Variants of a minibinder against a Nocardia YokE-like PH domain-containing protein

The target was a YokE-like PH domain-containing protein from Nocardia, possibly a single domain of it, with this sequence: MDEFRRFADLTKSGGPYAGTAPSDVVYALAALAGGNDIEASHVWYTSEGRETTWVGLWLVPAGLIYVTAAYNEPNWTGTRESNAGRRRPSIFLSWYRRTADIKAIGINSIDGGSDPAGKQLVLHGEAVLELEGKPRQLTVKFGDAGSGASELLTKLRDRL

The starting binder, 64 residues long, was: VDQELLELMVEQVKNSLKNQGGKYTEESKKDVLYLFKKFLQDQFPPLTDEIILEAFKISKERYN

Backbone model:
């Protein structure tokens, strides 16, 4: 009970409609974390048409956890699953990569400006992680308000 | 053909269909092609239509 809630809390998406992920994502995170502390997280979902897509990235001391799950149900969240019963994803991919197996972090696109006070750069863009093996790459958008992506990428970069 | 990629996709087809309770049909083949291009193609270059369709065929032969 407490352990499930701990991992479920780490699947909370950013944005005004934040929710926690369905159990497939929570269980995959728990299995891949293996007792390690989660040091950063970047989780989001989209709902378009009749599909919901969850994507999550989590940083642990030695590596990066990735989970994606696509569902043929609109607005499919952990709360909706709790009320309506489990639905299995149409796409499910998860992996763990040691930081030693991340070859590079590239920037595919970048834009920026200053914050309202003019003191700091506000950056948004798209990063690409080059990985050993398969999958060979992962694209991560960063800079959106409420997103954990920039913090996660910074911490990951510092460990390469 | 990249045989490691093909084998990974064979298993992904099985998992996708098992999770949906679906069967290996012409309709599910179209669904798999759509889903794999949308969600997997970026991470697994060069995941082509031909590889996805071959993976579906092999998955059907192996697990149906």
């Amino acid at each position: 009970m407490d352990e499930f809630r701990r991992f479920a809390d780490l699947t909370k998406s950013g944005g005004p409609y934040a929710g926690t992920a369905p159990s497939d994502v929570v269980y995959a995170l728990a299995a891949l974390a293996g007792g390690n502390d989660i040091e950063a997280s970047h989780v989001w979902y989209t709902s378009e048409g009749r599909e919901t897509t969850w994507v999550g990235l989590w940083l642990v001391p030695a590596g990066l956890i990735y989970v994606t799950a696509a569902y043929n149900e609109p607005n499919w969240t952990g709360t909706r699953e709790s009320n309506a019963g489990r639905r299995r994803p149409s796409i499910f991919l998860s992996w763990y990569r040691r930081t030693a197996d991340i070859k590079a972090i590239g920037i595919n696109s970048i834009d920026g400006g200053s914050d309202p006070a003019g003191k700091q750069l506000v950056l948004h863009g798209e990063a690409v992680l080059e990985l050993e093996g398969k999958p060979r790459q992962l694209t991560v958008k960063f800079g959106d308000a409420g997103s954990g992506a920039s913090e996660l990428l910074t911490k990951l970069r510092d460990r390469l | 053909v990249d045989q490691e990629l093909l084998e990974l996709m064979v298993e992904q087809v099985k998992n996708s269909l098992k999770n949906q309770g679906g069967k290996y049909t012409e309709e599910s083949k179209k669904d798999v092609l759509y889903l794999f291009k949308k969600f997997l193609q970026d991470q697994f270059p060069p995941l082509t239509d031909e590889i996805i369709l071959e993976a579906f065929k092999i998955s059907k032969e192996r697990y149906n």

All structures and effects on binding described here came from computed models of the complex and the scoring of their interfaces, not from measurement.

The first mutant of the binder combined Leu8→Phe and Gln43→Lys, and was inferior to the start by the score. Leu8, in helix 1, had rested against target Lys134. Gln43, in helix 2, had hydrogen-bonded to the target's Tyr66 and Trp95, touched Leu138 and paired its backbone with that of Arg136. The mutant could not be placed reliably on the target, so its contacts offered no explanation. The start remained the working design.

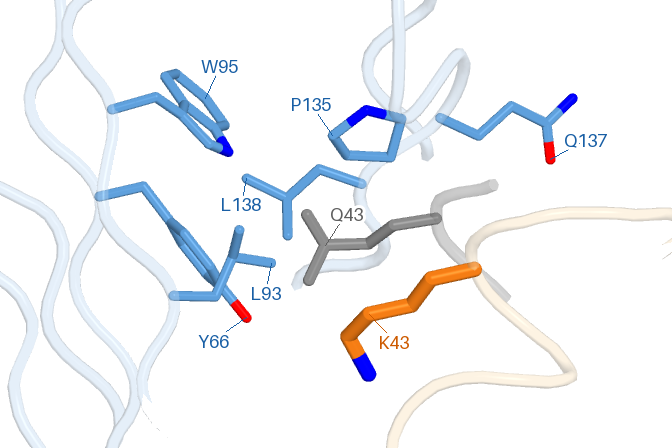
Gln43→Lys beside target Tyr66, Trp95 and Leu138, with the old side chain gray, the new one orange and target residues blue. Each close-up shows one of several predicted models, with close polar atoms joined by dashes; the description keeps to bonds found in a majority of the models.

Pro46→Glu, in the loop after helix 2, was predicted to bind far more tightly. The proline had made no consistent contact, whereas the glutamate formed salt bridges with target Lys134 and Arg136. A carboxylate suited this basic loop, and apparently outweighed the loss of binder Glu4's salt bridge to Lys134 and binder Phe44's contact with target Leu93. The binder's Gln43 and Pro45 also settled against target Pro135 and Arg136, respectively. This mutant became the working design.

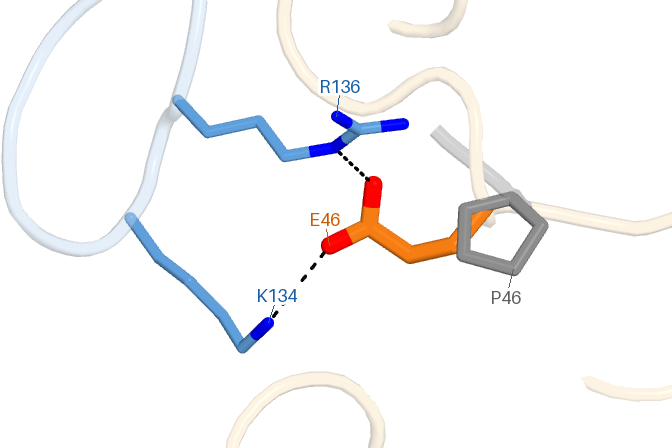
Pro46→Glu with target Lys134 and Arg136.

Phe39→His with Phe44→Tyr was superior by the score, and both were carried forward. His39, in helix 2, kept the old ring's packing against the target's Thr53, Ala70 and Ile91 and added a hydrogen bond to Glu51. Tyr44 lay against target Lys134 and Pro135 as before. Hydrogen bonds from binder Gln20 to target Asn72 and from binder Tyr34 to target Glu51 disappeared. A polar ring beside an acid was a plausible source of the gain, but neither mutation was tested alone.

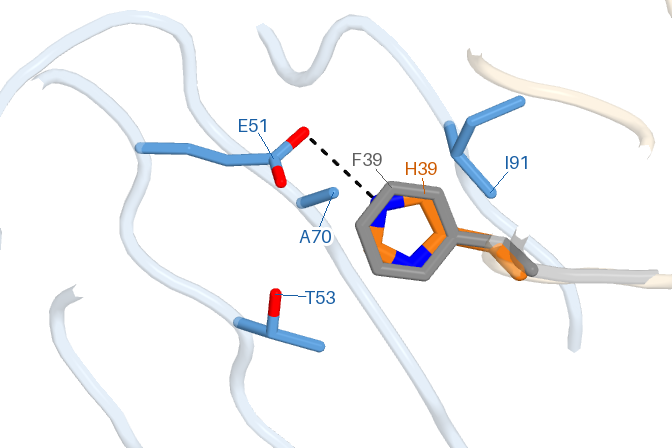
Phe39→His with target Glu51, Thr53, Ala70 and Ile91.

The mutant carrying Val1→Met, Lys18→Arg and Gly22→Lys was predicted to bind more tightly and became the working design. None of these positions engaged the target consistently, before or after. Binder Gln20 exchanged its hydrogen bonds to the backbone of target Arg88 and Pro89 for one to Asn72, but the contacts did not clearly account for the improvement.

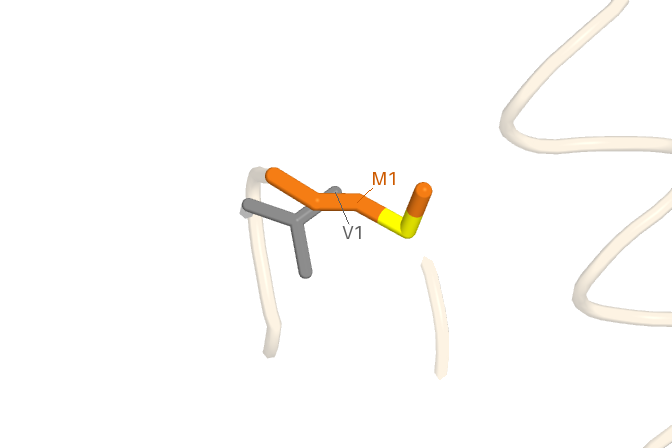
Val1→Met, with no target residue near enough to draw.

Leu5→Val and Gln12→Ala, both in helix 1, left the score about level and were not adopted. Valine still reached target Lys134, although binder Leu8 no longer did. Alanine could not make the glutamine's hydrogen bond to the backbone of target Phe92, which suggested that this bond contributed little.

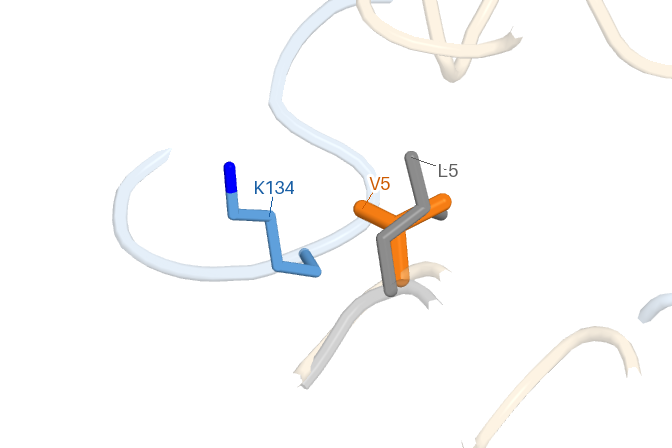
Leu5→Val beside target Lys134.

Together, Leu5→Tyr, Asp42→Leu and Glu46→Asp were far inferior by the score. Tyr5 still lay against target Lys134. Asp42, in helix 2, had hydrogen-bonded to target Gln137 and Thr139, but leucine only grazed Thr139. The shorter Asp46 kept the salt bridge to target Arg136 and lost that to Lys134, while binder Gln43 lost its backbone pairing with Arg136. The thinning of this polar network probably mattered, though the cost could not be assigned to one mutation.

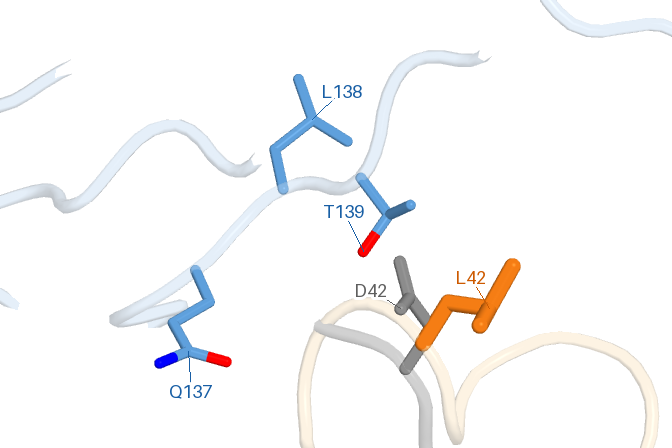
Asp42→Leu with target Gln137, Leu138 and Thr139.

With Leu35→Lys and Asp42→Glu, the binder was predicted to bind more weakly than the working design. Lys35, in helix 2, preserved the leucine's contact with the target's Ile91, touched Ser90 and hydrogen-bonded to Asn72. Glu42 still bonded to target Gln137 and the Thr139 side chain, but no longer to the Thr139 backbone. Binder Gln43 again lost its backbone bond to target Arg136, so the longer acid may have disturbed the local fit.

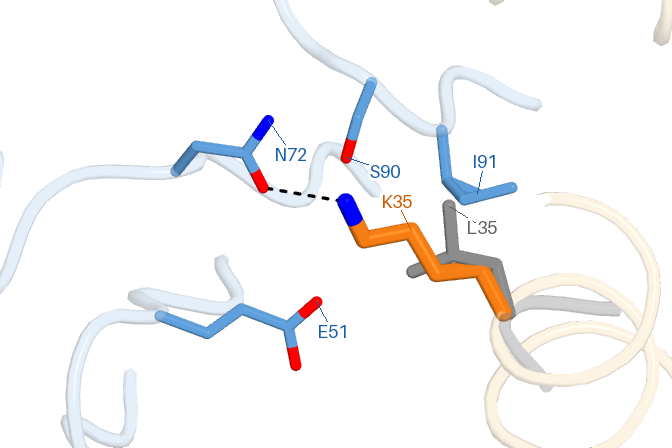
Leu35→Lys with target Glu51, Asn72, Ser90 and Ile91.

The single mutation Gln43→Val was predicted to bind far more weakly. Valine packed against the target's Tyr66, Leu93 and Pro135, but had no amide to bond with Tyr66 and Trp95, and the backbone pairing with Arg136 went too. Next door, binder Asp42 lost its bonds to target Gln137 and the Thr139 backbone. This site seemed to need the reach and polar tip of glutamine.

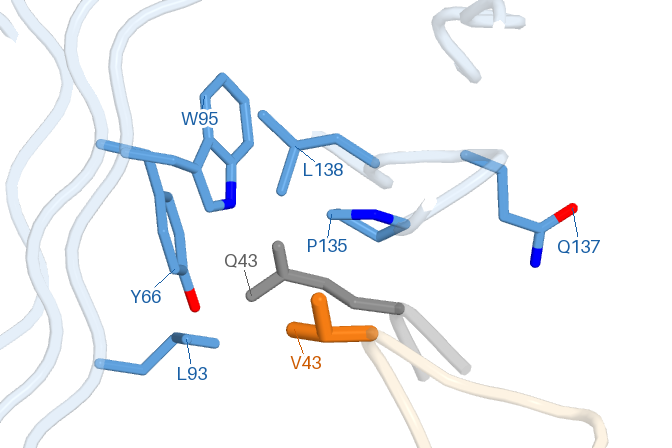
Gln43→Val among target Tyr66, Leu93, Trp95 and Pro135.

Leu35→Lys on its own scored about the same as the working design and was not kept. The lysine again added contacts with target Asn72 and Ser90, its aliphatic stem presumably standing in for leucine against Ile91. Because this mutation was neutral alone, the earlier loss in combination with Asp42→Glu pointed to the glutamate, at least in that pairing.

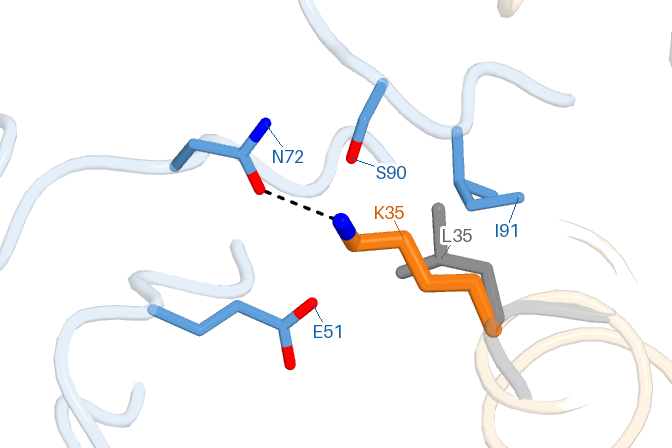
Leu35→Lys beside target Asn72, Ser90 and Ile91.

Gln12→Met made no appreciable difference to predicted binding, and the working design kept its glutamine. Methionine gave up the hydrogen bond to the backbone of target Phe92 and only brushed that residue. As with alanine at this position, the bond appeared dispensable.

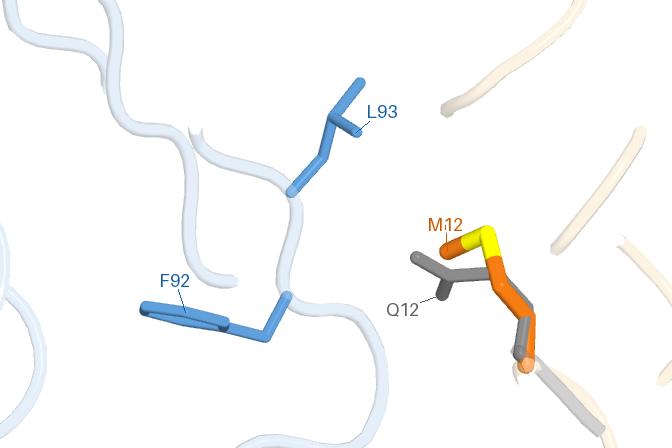
Gln12→Met with target Phe92 and Leu93.

A mutant with His39→Val, Pro45→Ser and Glu46→Asp was far inferior by the score. Val39 still touched the target's Ala70 and Ile91, but lost Thr53 and the hydrogen bond to Glu51. Ser45 had no lasting contact where proline had rested on target Arg136 and Gln137, and Asp46 again bridged only to Arg136. Binder Asp42 also lost hydrogen bonds. Each mutation gave something up, and a new bond from binder Lys38 to the backbone of target Glu48 evidently did not compensate.

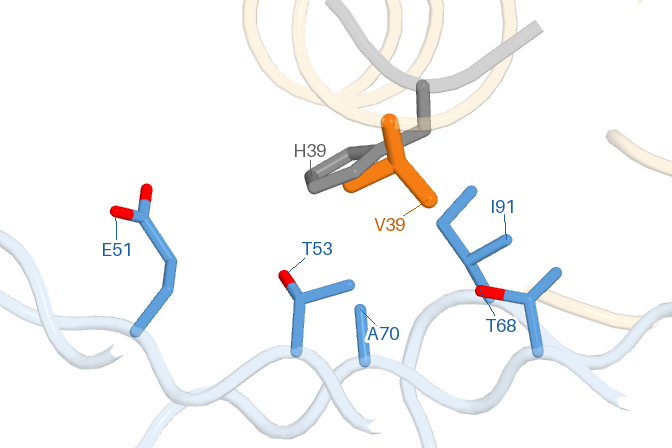
His39→Val with target Glu51, Thr53, Ala70 and Ile91.

Combining Ser16→Phe, Leu35→Lys and Tyr44→Phe gave a mutant predicted to bind far more weakly. Phe16, in helix 1, replaced the serine's hydrogen bond to the backbone of target Ser90 with packing against Ser90 and Ile91. Lys35 now paired with target Glu51 and Asn72. Phe44 left the target's Lys134 for Tyr66, Leu93 and Leu138 while keeping Pro135, and binder Asp42 lost its hold on target Thr139. The added hydrophobic contact seemed a poor trade for these hydrogen bonds, though no single cause was isolated.

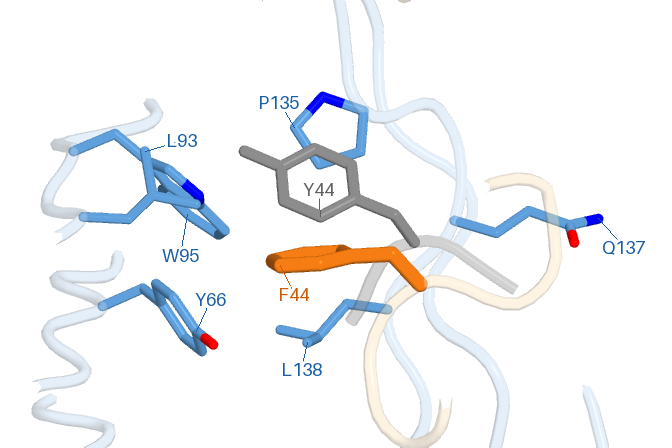
Tyr44→Phe, with the old binder laid onto the new pose, near target Tyr66, Leu93, Pro135 and Leu138.

Asn19→Tyr with Gln43→Met was far inferior by the score. Tyr19, in helix 1, stayed against the target's Arg88 and Pro89 and reached Phe92, but lost the hydrogen bond to the Pro89 backbone. Met43 filled much the same space as glutamine without bonding to target Tyr66, Trp95 or Arg136. This agreed with the valine result, in which packing did not replace the amide, although position 19 may have shared the cost.

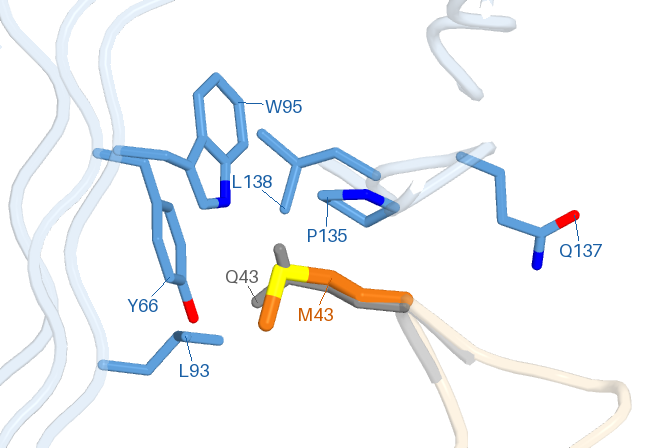
Gln43→Met among target Tyr66, Trp95, Pro135 and Leu138.

The pair Ser16→Arg and Phe36→Trp was predicted to bind far more weakly. Arg16 hydrogen-bonded to target Ser90, but no longer to its backbone, and Trp36, in helix 2, sat on target Ile91 as phenylalanine had. Binder Leu8, Asn19 and Leu35 lost their packing against target Lys134, Pro89 and Ile91, respectively. One or both larger side chains may have crowded a closely fitted surface.

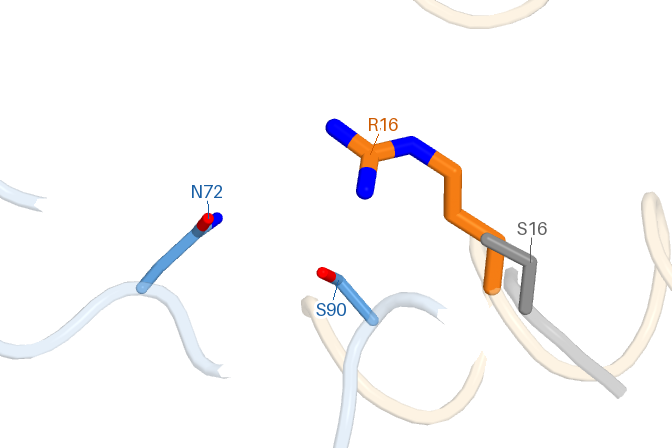
Ser16→Arg with target Asn72 and Ser90.

Lys23→Pro, in the loop between helices 1 and 2, left the score essentially unchanged and was not retained. Neither residue made sustained contact with the target, and the loop apparently tolerated the stiffer proline.

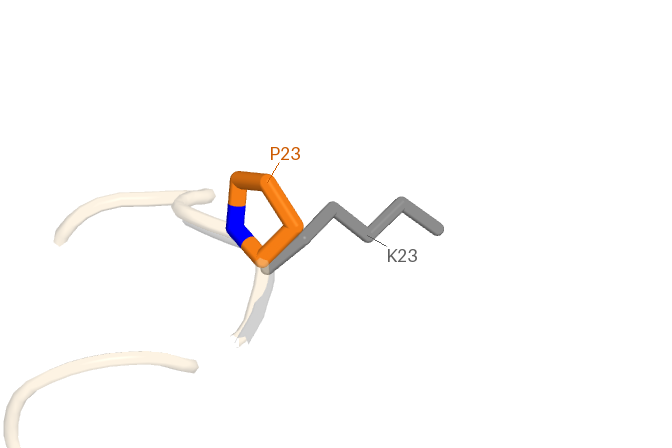
Lys23→Pro, with no target residue close enough to show.

Gln20→Glu, in helix 1, was predicted to bind about as tightly as the working design, which stayed as it was. Glutamate kept the packing against target Ser90 and lost the hydrogen bond to Asn72, suggesting that little depended on that bond.

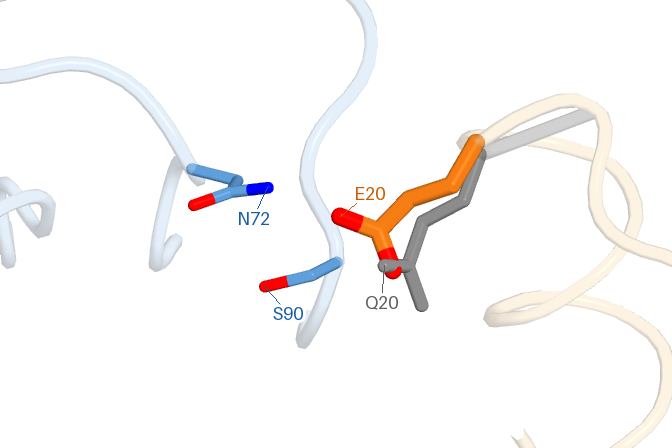
Gln20→Glu beside target Asn72 and Ser90.

The mutant with Asp2→Asn, Glu4→Asn and Asp42→Glu was far inferior by the score. Near the binder's N terminus, Asp2 had formed a salt bridge with target Lys134 and Glu4 had leaned against it. The neutral asparagines hardly reached that lysine, and binder Leu8 and Tyr44 lost it too. Glu42 held target Thr139 but not Gln137, and binder Gln43 lost its backbone bond to target Arg136. Both the missing charges and the longer acid could have contributed.

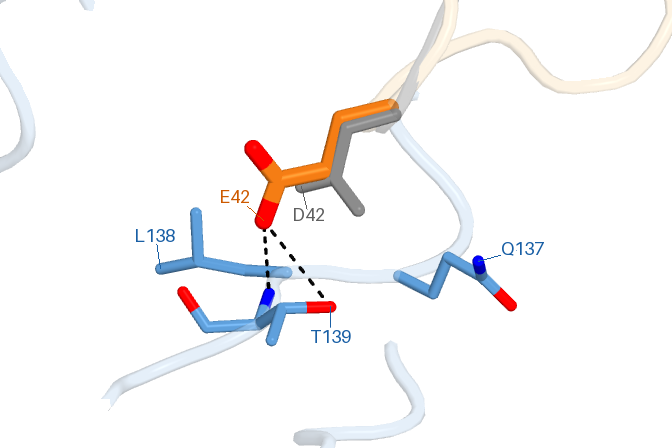
Asp42→Glu with target Gln137, Leu138 and Thr139.

The best design overall carried Val1→Met, Lys18→Arg, Gly22→Lys, Phe39→His, Phe44→Tyr and Pro46→Glu. It was predicted to bind far more tightly than the start, with a confidently modelled interface. Its sequence was: MDQELLELMVEQVKNSLRNQGKKYTEESKKDVLYLFKKHLQDQYPELTDEIILEAFKISKERYN

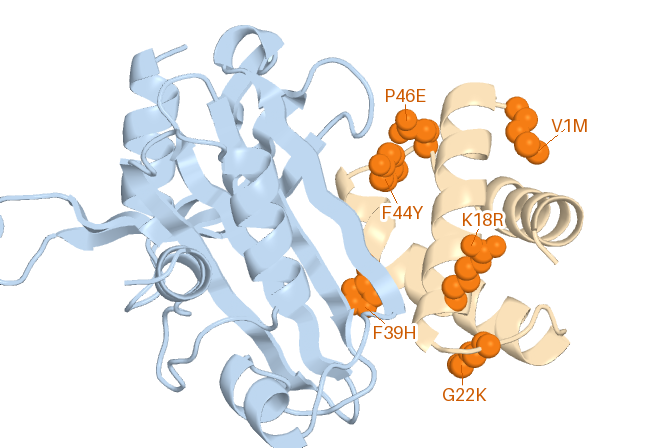
The whole final complex, with the target pale blue, the binder pale orange and side chains that differ from the start as orange spheres.

The predictions favored a binder that met the target's basic Lys134–Arg136 loop with acidic side chains. Binder Glu46, long enough to bridge both residues, gave the clearest gain, while Asp2, Glu4, Leu5, Leu8 and Tyr44 surrounded the lysine. Alongside, the models preferred glutamine at binder position 43, bonding to target Tyr66 and Trp95, and the short aspartate at 42, bonding to target Gln137 and Thr139, with binder Pro45 packed nearby. Target Ile91 was covered by binder Leu35, Phe36, Leu40 and a ring at 39, where histidine could also reach target Glu51. The binder's small polar Ser16 and Asn19 bonded to the adjoining target backbone.

The changes to avoid, by these predictions, were a hydrophobic residue at binder position 43 and, on the less certain evidence of combined mutations, a longer or nonpolar residue at 42, a shorter acid at 46, bulk at 16, loss of the ring at 39 and removal of the N-terminal acids. Positions 12, 20, 23 and 35 tolerated the single substitutions tried, with no predicted gain.